# Designing a nanobody against SRSF11

The target was human serine/arginine-rich splicing factor 11 (SRSF11).

Target sequence: EVIQVTNVSPSASSEQMRTLFGFLGKIDELRLFPPDDSPLPVSSRVCFVKFHDPDSAVVAQHLTNTVFVDRALIVVPYAEG

Starting nanobody, numbered sequentially along the chain: QVQLVETGGGLVQPGGSLRLSCTASGFTFSSYAMYWVRQAPGKGLEWLSGISGSGGSTAYADSVKGRFTISRDNAKNTLYLQMNSLQPDDTAVYFCAKEGTIYWSGPDFDYWGQGTQVTVSS

The two are predicted to dock like this:
Amino acid sequence: EVIQVTNVSPSASSEQMRTLFGFLGKIDELRLFPPDDSPLPVSSRVCFVKFHDPDSAVVAQHLTNTVFVDRALIVVPYAEG
Amino acid sequence: QVQLVETGGGLVQPGGSLRLSCTASGFTFSSYAMYWVRQAPGKGLEWLSGISGSGGSTAYADSVKGRFTISRDNAKNTLYLQMNSLQPDDTAVYFCAKEGTIYWSGPDFDYWGQGTQVTVSS
């Protein structure tokens, strides 16, 4: 029930990510790396989203290649090690 | 193929210190920012710190600022996390991550590695 969203614009905020993925289902947790207020200069961010309903995580993976902010997202299942 | 291997975890008493290492292969290490993240039992992932590809810029989460120091040795393809003043709440599996991490599943490797367990307990 957790997805990993990569190739996220460094300009995207956790609020923007929550709005986008919240459309697909109730979110139990969302973490953006680096966080909204990080001064670290990066070329992209990674977001982890835990959905309440695992089916929402499956649907969310279809957003791969959808342009958000300035680039296409890559959405994959998160592997728990 | 991207591979990250974390080492240096262990059991330490409150107030103690540990230094974690993350050895990277499969990509041009110096071209990417690197992060440390952790996952405490029953919790989600928490971003702790990041360092630019050159090592010239660093960032820290408020929860670890002043106690943890991130560094890298680009000649050795190794990322470090010096952890001081450890408390029981720092107990977690610690992972290094490459900027723009993509999920990787299979028997051959893992972008995250297996992580390294840090346990802070008296």
């Amino acid at each position: 029930e957790v997805i990993q969203v990569t190739n996220v614009s460094p300009s995207a905020s956790s609020e923007q990510m929550r709005t986008l993925f919240g459309f697909l289902g109730k979110i139990d947790e969302l973490r953006l790396f680096p966080p909204d207020d990080s001064p670290l200069p990066v070329s992209s961010r990674v977001c982890f989203v835990k959905f309440h309903d695992p089916d929402s995580a499956v649907v969310a993976q279809h957003l791969t290649n959808t342009v958000f902010v300035d680039r296409a997202l890559i959405v994959v299942p998160y592997a728990e090690g | 193929q991207v591979q990250l291997v974390e080492t240096g975890g262990g059991l330490v008493q409150p107030g103690g210190s540990l230094r974690l290492s993350c050895t990277a292969s499969g990509f041009t290490f110096s071209s990417y920012a690197m992060y440390w993240v952790r996952q405490a039992p029953g919790k989600g992932l928490e971003w702790l710190s990041g360092i630019s590809g050159s090592g010239g810029s660093t960032a820290y989460a408020d929860s670890v600022k002043g106690r943890f120091t991130i560094s890298r040795d680009n000649a050795k393809n190794t990322l470090y996390l010096q952890m001081n003043s450890l408390q029981p709440d720092d107990t977690a599996v610690y992972f290094c991550a490459k900027e723009g991490t993509i999920y990787w599943s299979g028997p051959d490797f893992d972008y995250w590695g297996q992580g390294t367990q840090v346990t802070v307990s008296s």

All structures and binding outcomes here were computed predictions, and none was measured in an experiment.

## Variant 1: Y35H, A59G, W104L

One mutation fell in each of the nanobody's binding loops: Y35H in CDR1, A59G in CDR2 and W104L in CDR3. The starting design had no reliable placement on the target, so the old residues had no assignable contacts. The variant fared just as poorly in the prediction and was dropped, its position equally uncertain.

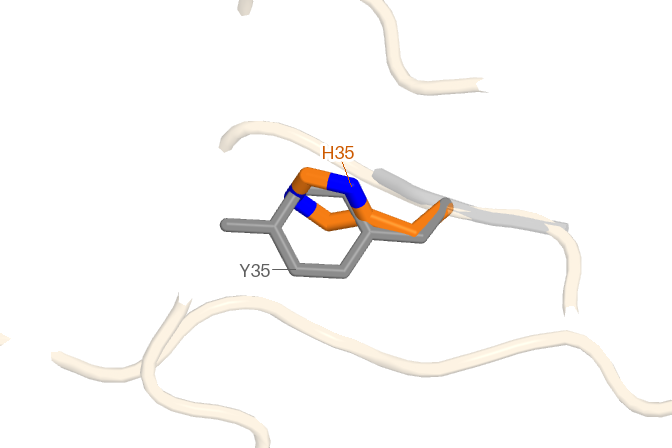
Y35H, with the old side chain gray and the new one orange; target residues, blue in close-ups, are too distant to appear here. The close-ups each come from a single predicted structure, whose polar contacts are dashed; some don't hold up in repeat predictions, and the text doesn't count them.

## Variant 2: I102H

I102H exchanged a hydrophobic CDR3 residue with no established partner for a polar ring. The prediction hardly moved. No dependable binding mode emerged, and the starting sequence remained the best design so far.

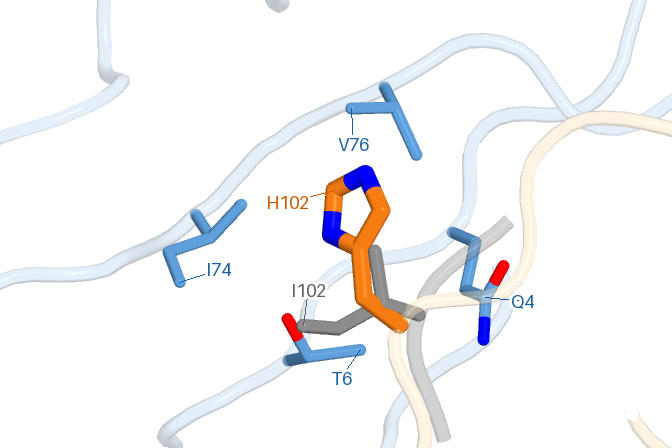
I102H with target Gln4, Thr6, Ile74 and Val76.

## Variant 3: S57T, P107Y, F109I

S57T in CDR2 accompanied P107Y and F109I in CDR3, again at positions without known contacts. The modelled interface improved, and all three mutations were kept.

The nanobody now had a defined position, with its Thr57 against Pro39, Leu40 and Pro41 in a target loop. Threonine's extra methyl group plausibly suited this nonpolar patch. Binder Tyr107 and Ile109 made no consistent contact but could have reshaped CDR3, so no single mutation could be credited.

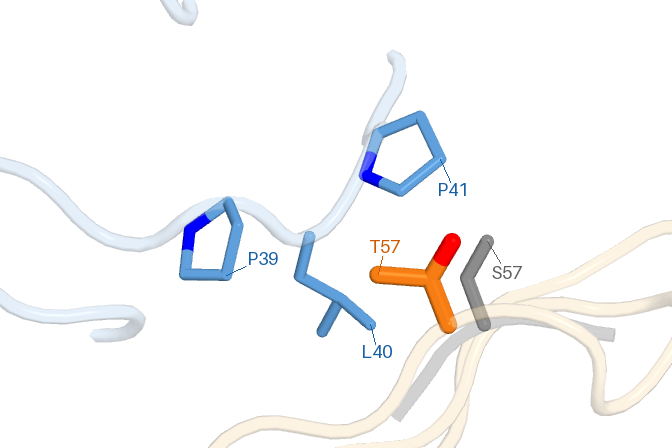
S57T with target Pro39, Leu40 and Pro41.

## Variant 4: T57S, A59S, I102Y, Y103T

T57S and A59S altered residues resting on the target's Pro39–Pro41 stretch. I102Y replaced a residue that grazed target Gln4 and Thr6, and Y103T one whose backbone hydrogen-bonded to Gln4. This variant came out behind in the prediction and was discarded.

It could no longer be placed reliably. Losing the methyl of binder Thr57 or the ring of Tyr103 may have mattered, but the four effects were inseparable.

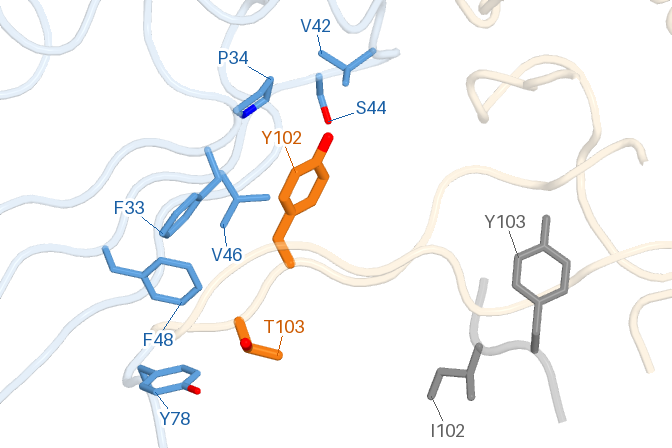
I102Y and Y103T with target residues including Phe33, Val42, Phe48 and Tyr78.

## Variant 5: I102Y

I102Y alone replaced the isoleucine that brushed target Gln4 and Thr6. The result was roughly a tie in the prediction, so variant 3 remained the best design so far.

Binder Tyr102 lay against target Thr6 and hydrogen-bonded through its backbone to Gln4, while binder Trp112 met target Phe33. Added contacts did not guarantee a better design.

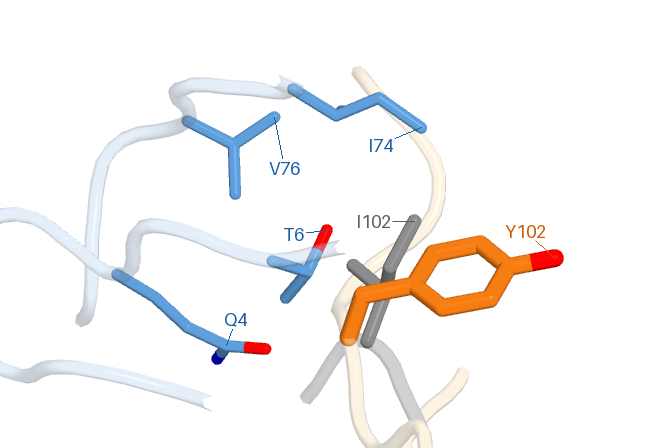
I102Y with target Gln4, Thr6, Ile74 and Val76.

## Variant 6: T57I, A59S

T57I changed the threonine lying on target Pro39, Leu40 and Pro41, and A59S the alanine on Pro39. The modelled interface deteriorated, and the pair was rejected.

No trustworthy placement remained. Isoleucine is bulkier than threonine and lacks its hydroxyl, which may have fitted this loop less well, although A59S could also have contributed.

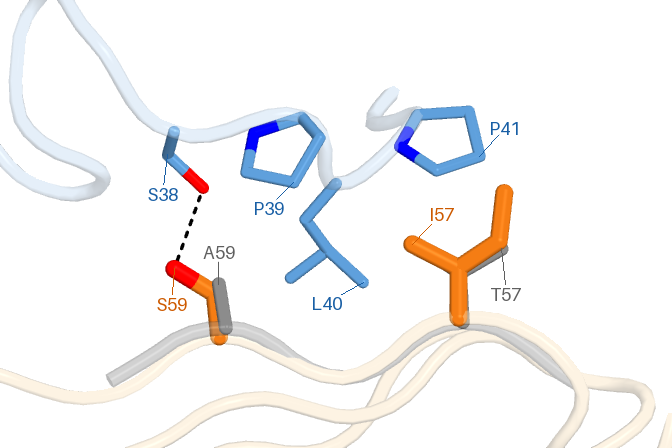
T57I and A59S with target Ser38, Pro39, Leu40 and Pro41.

## Variant 7: A33T, A59S, I102Y, I109Y

A33T enlarged a CDR1 alanine that only just reached target Leu40 and Val42. It came with A59S beside target Pro39, I102Y near Gln4 and Thr6, and I109Y at a position without a steady partner. The combination came out ahead in the prediction and became the best design so far.

Binder Thr33 nestled against target Leu40 and Val42 and hydrogen-bonded to the Pro41 backbone. Binder Ser59 touched both Pro39 and Leu40, and that leucine gained binder Trp47 as a partner while losing Tyr35. The new tyrosines made little or no contact. Thr33, offering a methyl for packing and a hydroxyl for bonding, was a likely contributor, though it was not tested alone.

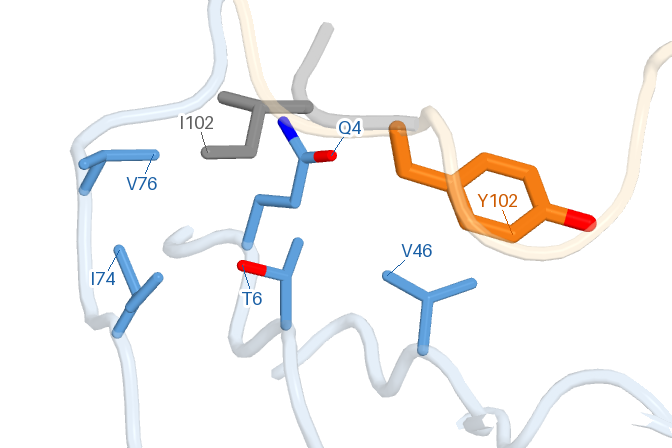
I102Y with target Gln4, Thr6, Val46, Ile74 and Val76.

## Variant 8: D108E

D108E lengthened an acidic CDR3 side chain that skimmed target Ala79. The modelled interface deteriorated sharply, and aspartate was retained.

The nanobody lost its defined position despite unchanged charge. The faint original contact did not explain so large an effect.

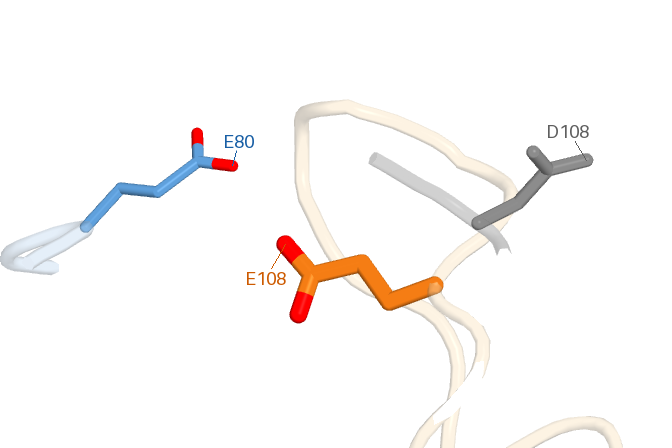
D108E with target Glu80.

## Variant 9: T33A, T57I

T33A removed the threonine that touched target Leu40 and Val42 and bonded to the Pro41 backbone, while T57I replaced the one on Pro39 and Leu40. The variant probably came out behind in the prediction and was not kept.

Binder Ala33 held only Leu40, and Ile57 sat on Leu40 and Pro41. Target Leu40 regained binder Tyr35 but lost Trp47 and Ser59, which now hydrogen-bonded to target Ser38. The missing Thr33 interactions may have outweighed such gains, but T57I confounded the comparison.

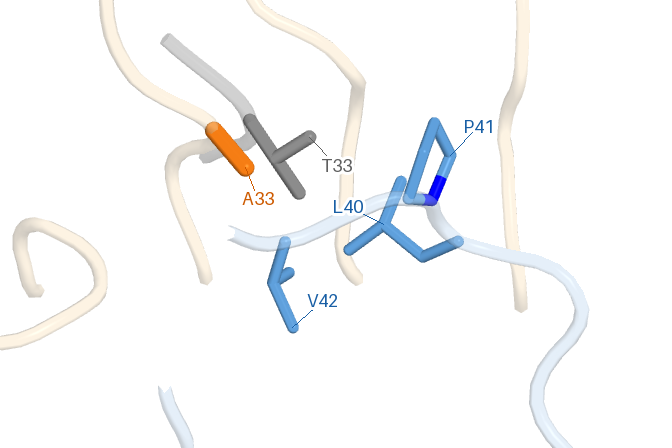
T33A with target Leu40, Pro41 and Val42.

## Variant 10: T57I, A97V

T57I, at the contact with target Pro39 and Leu40, was paired with A97V at the base of CDR3, where alanine had no lasting target contact. This design fell far behind in the prediction and was set aside.

It had no reliable binding mode. The recurrence of T57I in unfavorable variants suggested a preference for the smaller, partly polar threonine, without isolating it.

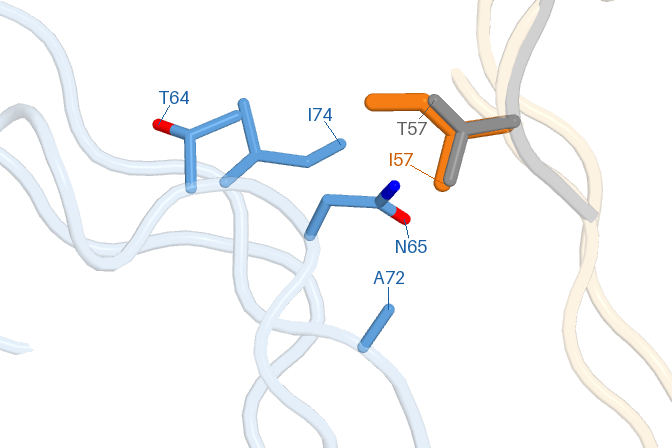
T57I with target Thr64, Asn65, Ala72 and Ile74.

## Variant 11: T33A, D62R, W104G, G106T, D108E

T33A altered the contact with target Leu40–Val42, and D108E the light touch on Ala79. Framework mutation D62R and CDR3 mutations W104G and G106T replaced residues without steady target partners. The modelled interface deteriorated, leaving variant 7 as the best design so far.

The nanobody shifted. Its Thr106 met target Gln4, Val76, Pro77 and Tyr78 and hydrogen-bonded to the backbones of Pro77 and Ala79. However, binder Ala33 merely grazed Val42, and Trp47 left Leu40. The new patch apparently could not offset the losses at the target loop, any cost of D108E, or both.

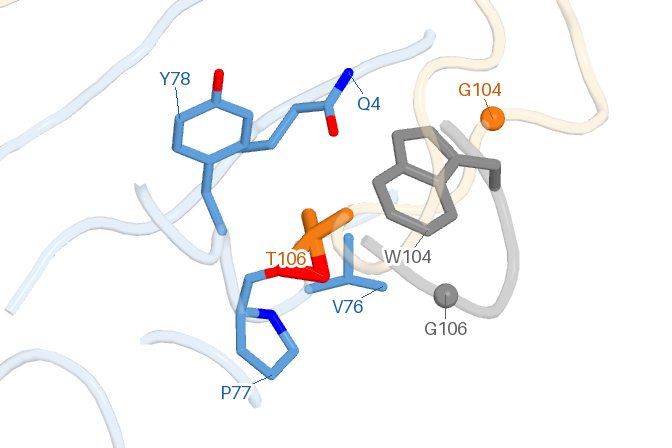
G106T and W104G with target Gln4, Val76, Pro77 and Tyr78.

## Variant 12: D62R, A97V, W104G, G106T

D62R, A97V, W104G and G106T all replaced residues lacking consistent target contact. The modelled interface improved, and all four were carried forward.

None of the new residues engaged the target steadily, but the nanobody shifted. The backbones of its Gly100 and Tyr102 hydrogen-bonded to target Ser44 and Ser43, respectively, and its Tyr35 returned to Leu40. Binder Glu99 gave up its contacts with Val42 and Ser43. The benefit was presumably indirect, perhaps through a differently shaped CDR3, and could not be assigned to one mutation.

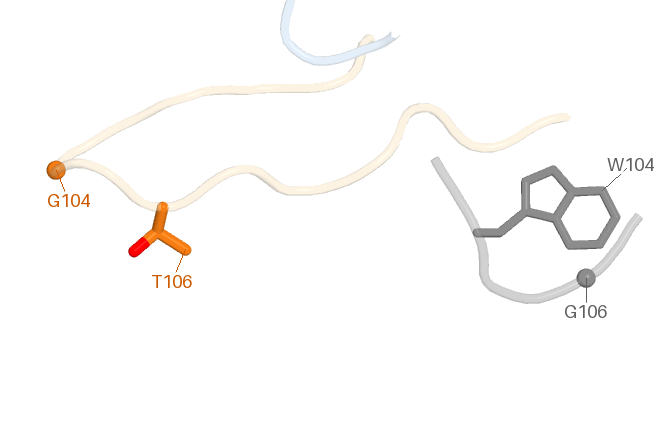
W104G and G106T, with no target residue near enough to be drawn.

## Variant 13: G50F, D110N

G50F added a ring to a CDR2 glycine just within reach of target Leu40. D110N neutralized a CDR3 aspartate that brushed target Gln4, Thr6 and Val46. In the prediction the pair came out far behind, and neither was kept.

The placement became uncertain. Phenylalanine may have crowded the space around target Leu40, though the lost charge could also have mattered.

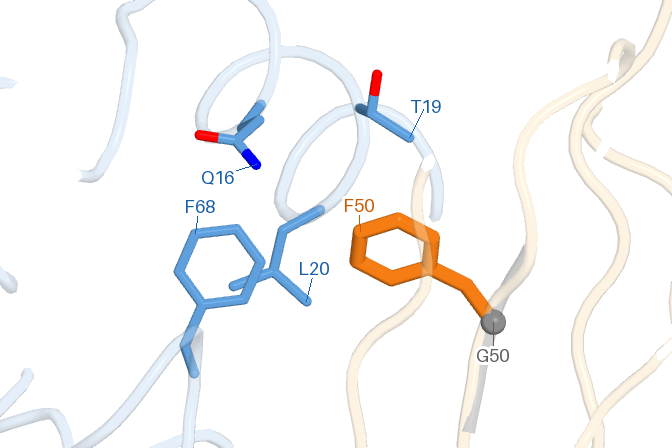
G50F with target Gln16, Thr19, Leu20 and Phe68.

## Variant 14: G50W, Y107F, D110N

G50W and D110N changed the same lightly contacting positions. Y107F removed the hydroxyl from a tyrosine that by now rested on target Thr6, Asn7, Ser44 and Ile74. The modelled interface deteriorated severely, and the variant was dropped.

Again no dependable placement emerged. Crowding at binder position 50 fitted both results, but so did a cost of the shared D110N. The effect of Y107F remained unknown.

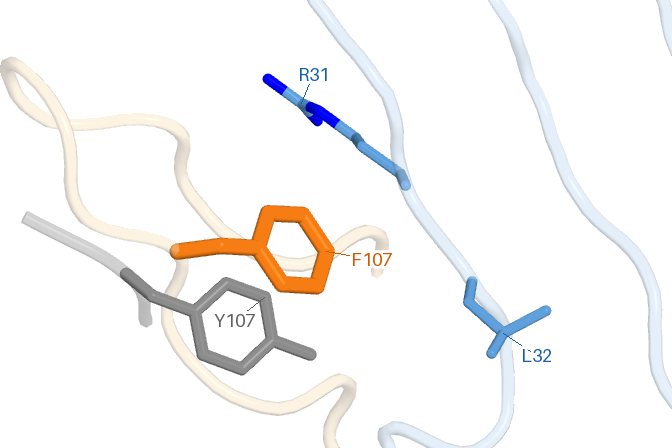
Y107F with target Arg31 and Leu32.

## Variant 15: Y103T, D108E

Y103T shrank a residue lying against target Ser43, and D108E changed one that no longer had a steady partner. The modelled interface held about level, so the mutations were not adopted.

Neither new residue contacted the target consistently. Binder Gln39 and Asp110 gained hydrogen bonds to target Glu80 and Gln4, respectively, and binder Thr57 reached Pro41 while Tyr35 left Leu40. These changes may have cancelled out. The contrast with variant 8 suggested that the cost of D108E depended on the surrounding loop.

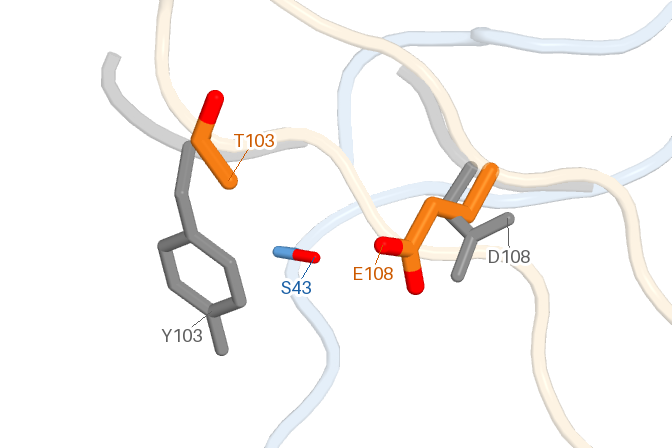
Y103T and D108E with target Ser43.

## What the predictions favored

Variant 12 was the best design overall. It came out far ahead of the start in the prediction, with a moderately confident interface.

Final sequence: QVQLVETGGGLVQPGGSLRLSCTASGFTFSSYTMYWVRQAPGKGLEWLSGISGSGGTTSYARSVKGRFTISRDNAKNTLYLQMNSLQPDDTAVYFCVKEGTYYGSTYDYDYWGQGTQVTVSS

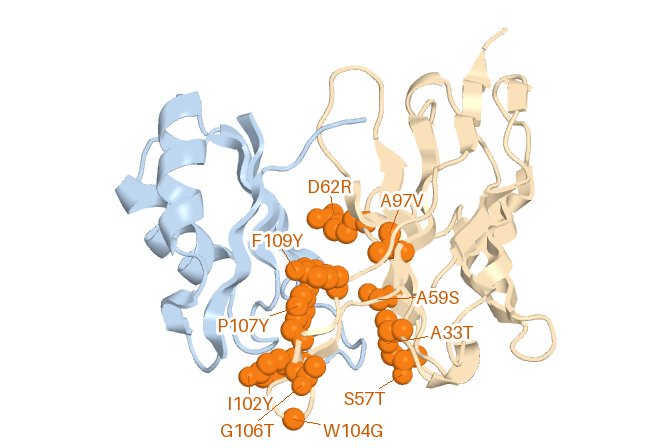
The final complex, with the target pale blue, the binder pale orange and side chains that differ from the start as orange spheres.

Against the target's nonpolar Pro39–Val42 loop, the predictions favored small hydroxyl-bearing binder residues: Thr33, which combined packing with a hydrogen bond to the backbone, along with Ser52, Thr57 and Ser59. Aromatic Tyr35 and Trp47 of the binder also covered target Leu40.

Hydrophobic framework residues Val37, Leu45, Trp47 and Trp112, never varied, covered the target's aromatic patch of Phe33, Phe48 and Tyr78. CDR3 supplied backbone hydrogen bonds from Gly100 and Tyr102 to target Ser44 and Ser43. Its tyrosines added packing: Tyr102 on target Asn7 and Arg71, Tyr103 on Ser43, and Tyr107 around Thr6 and Ile74.

The predictions disfavored combinations that restored alanine at binder position 33, put serine or isoleucine at 57, or paired a large aromatic at 50 with D110N. D108E was risky, being costly alone in one background and tolerated alongside Y103T in another. Most of these preferences came from grouped mutations and so remained inferences.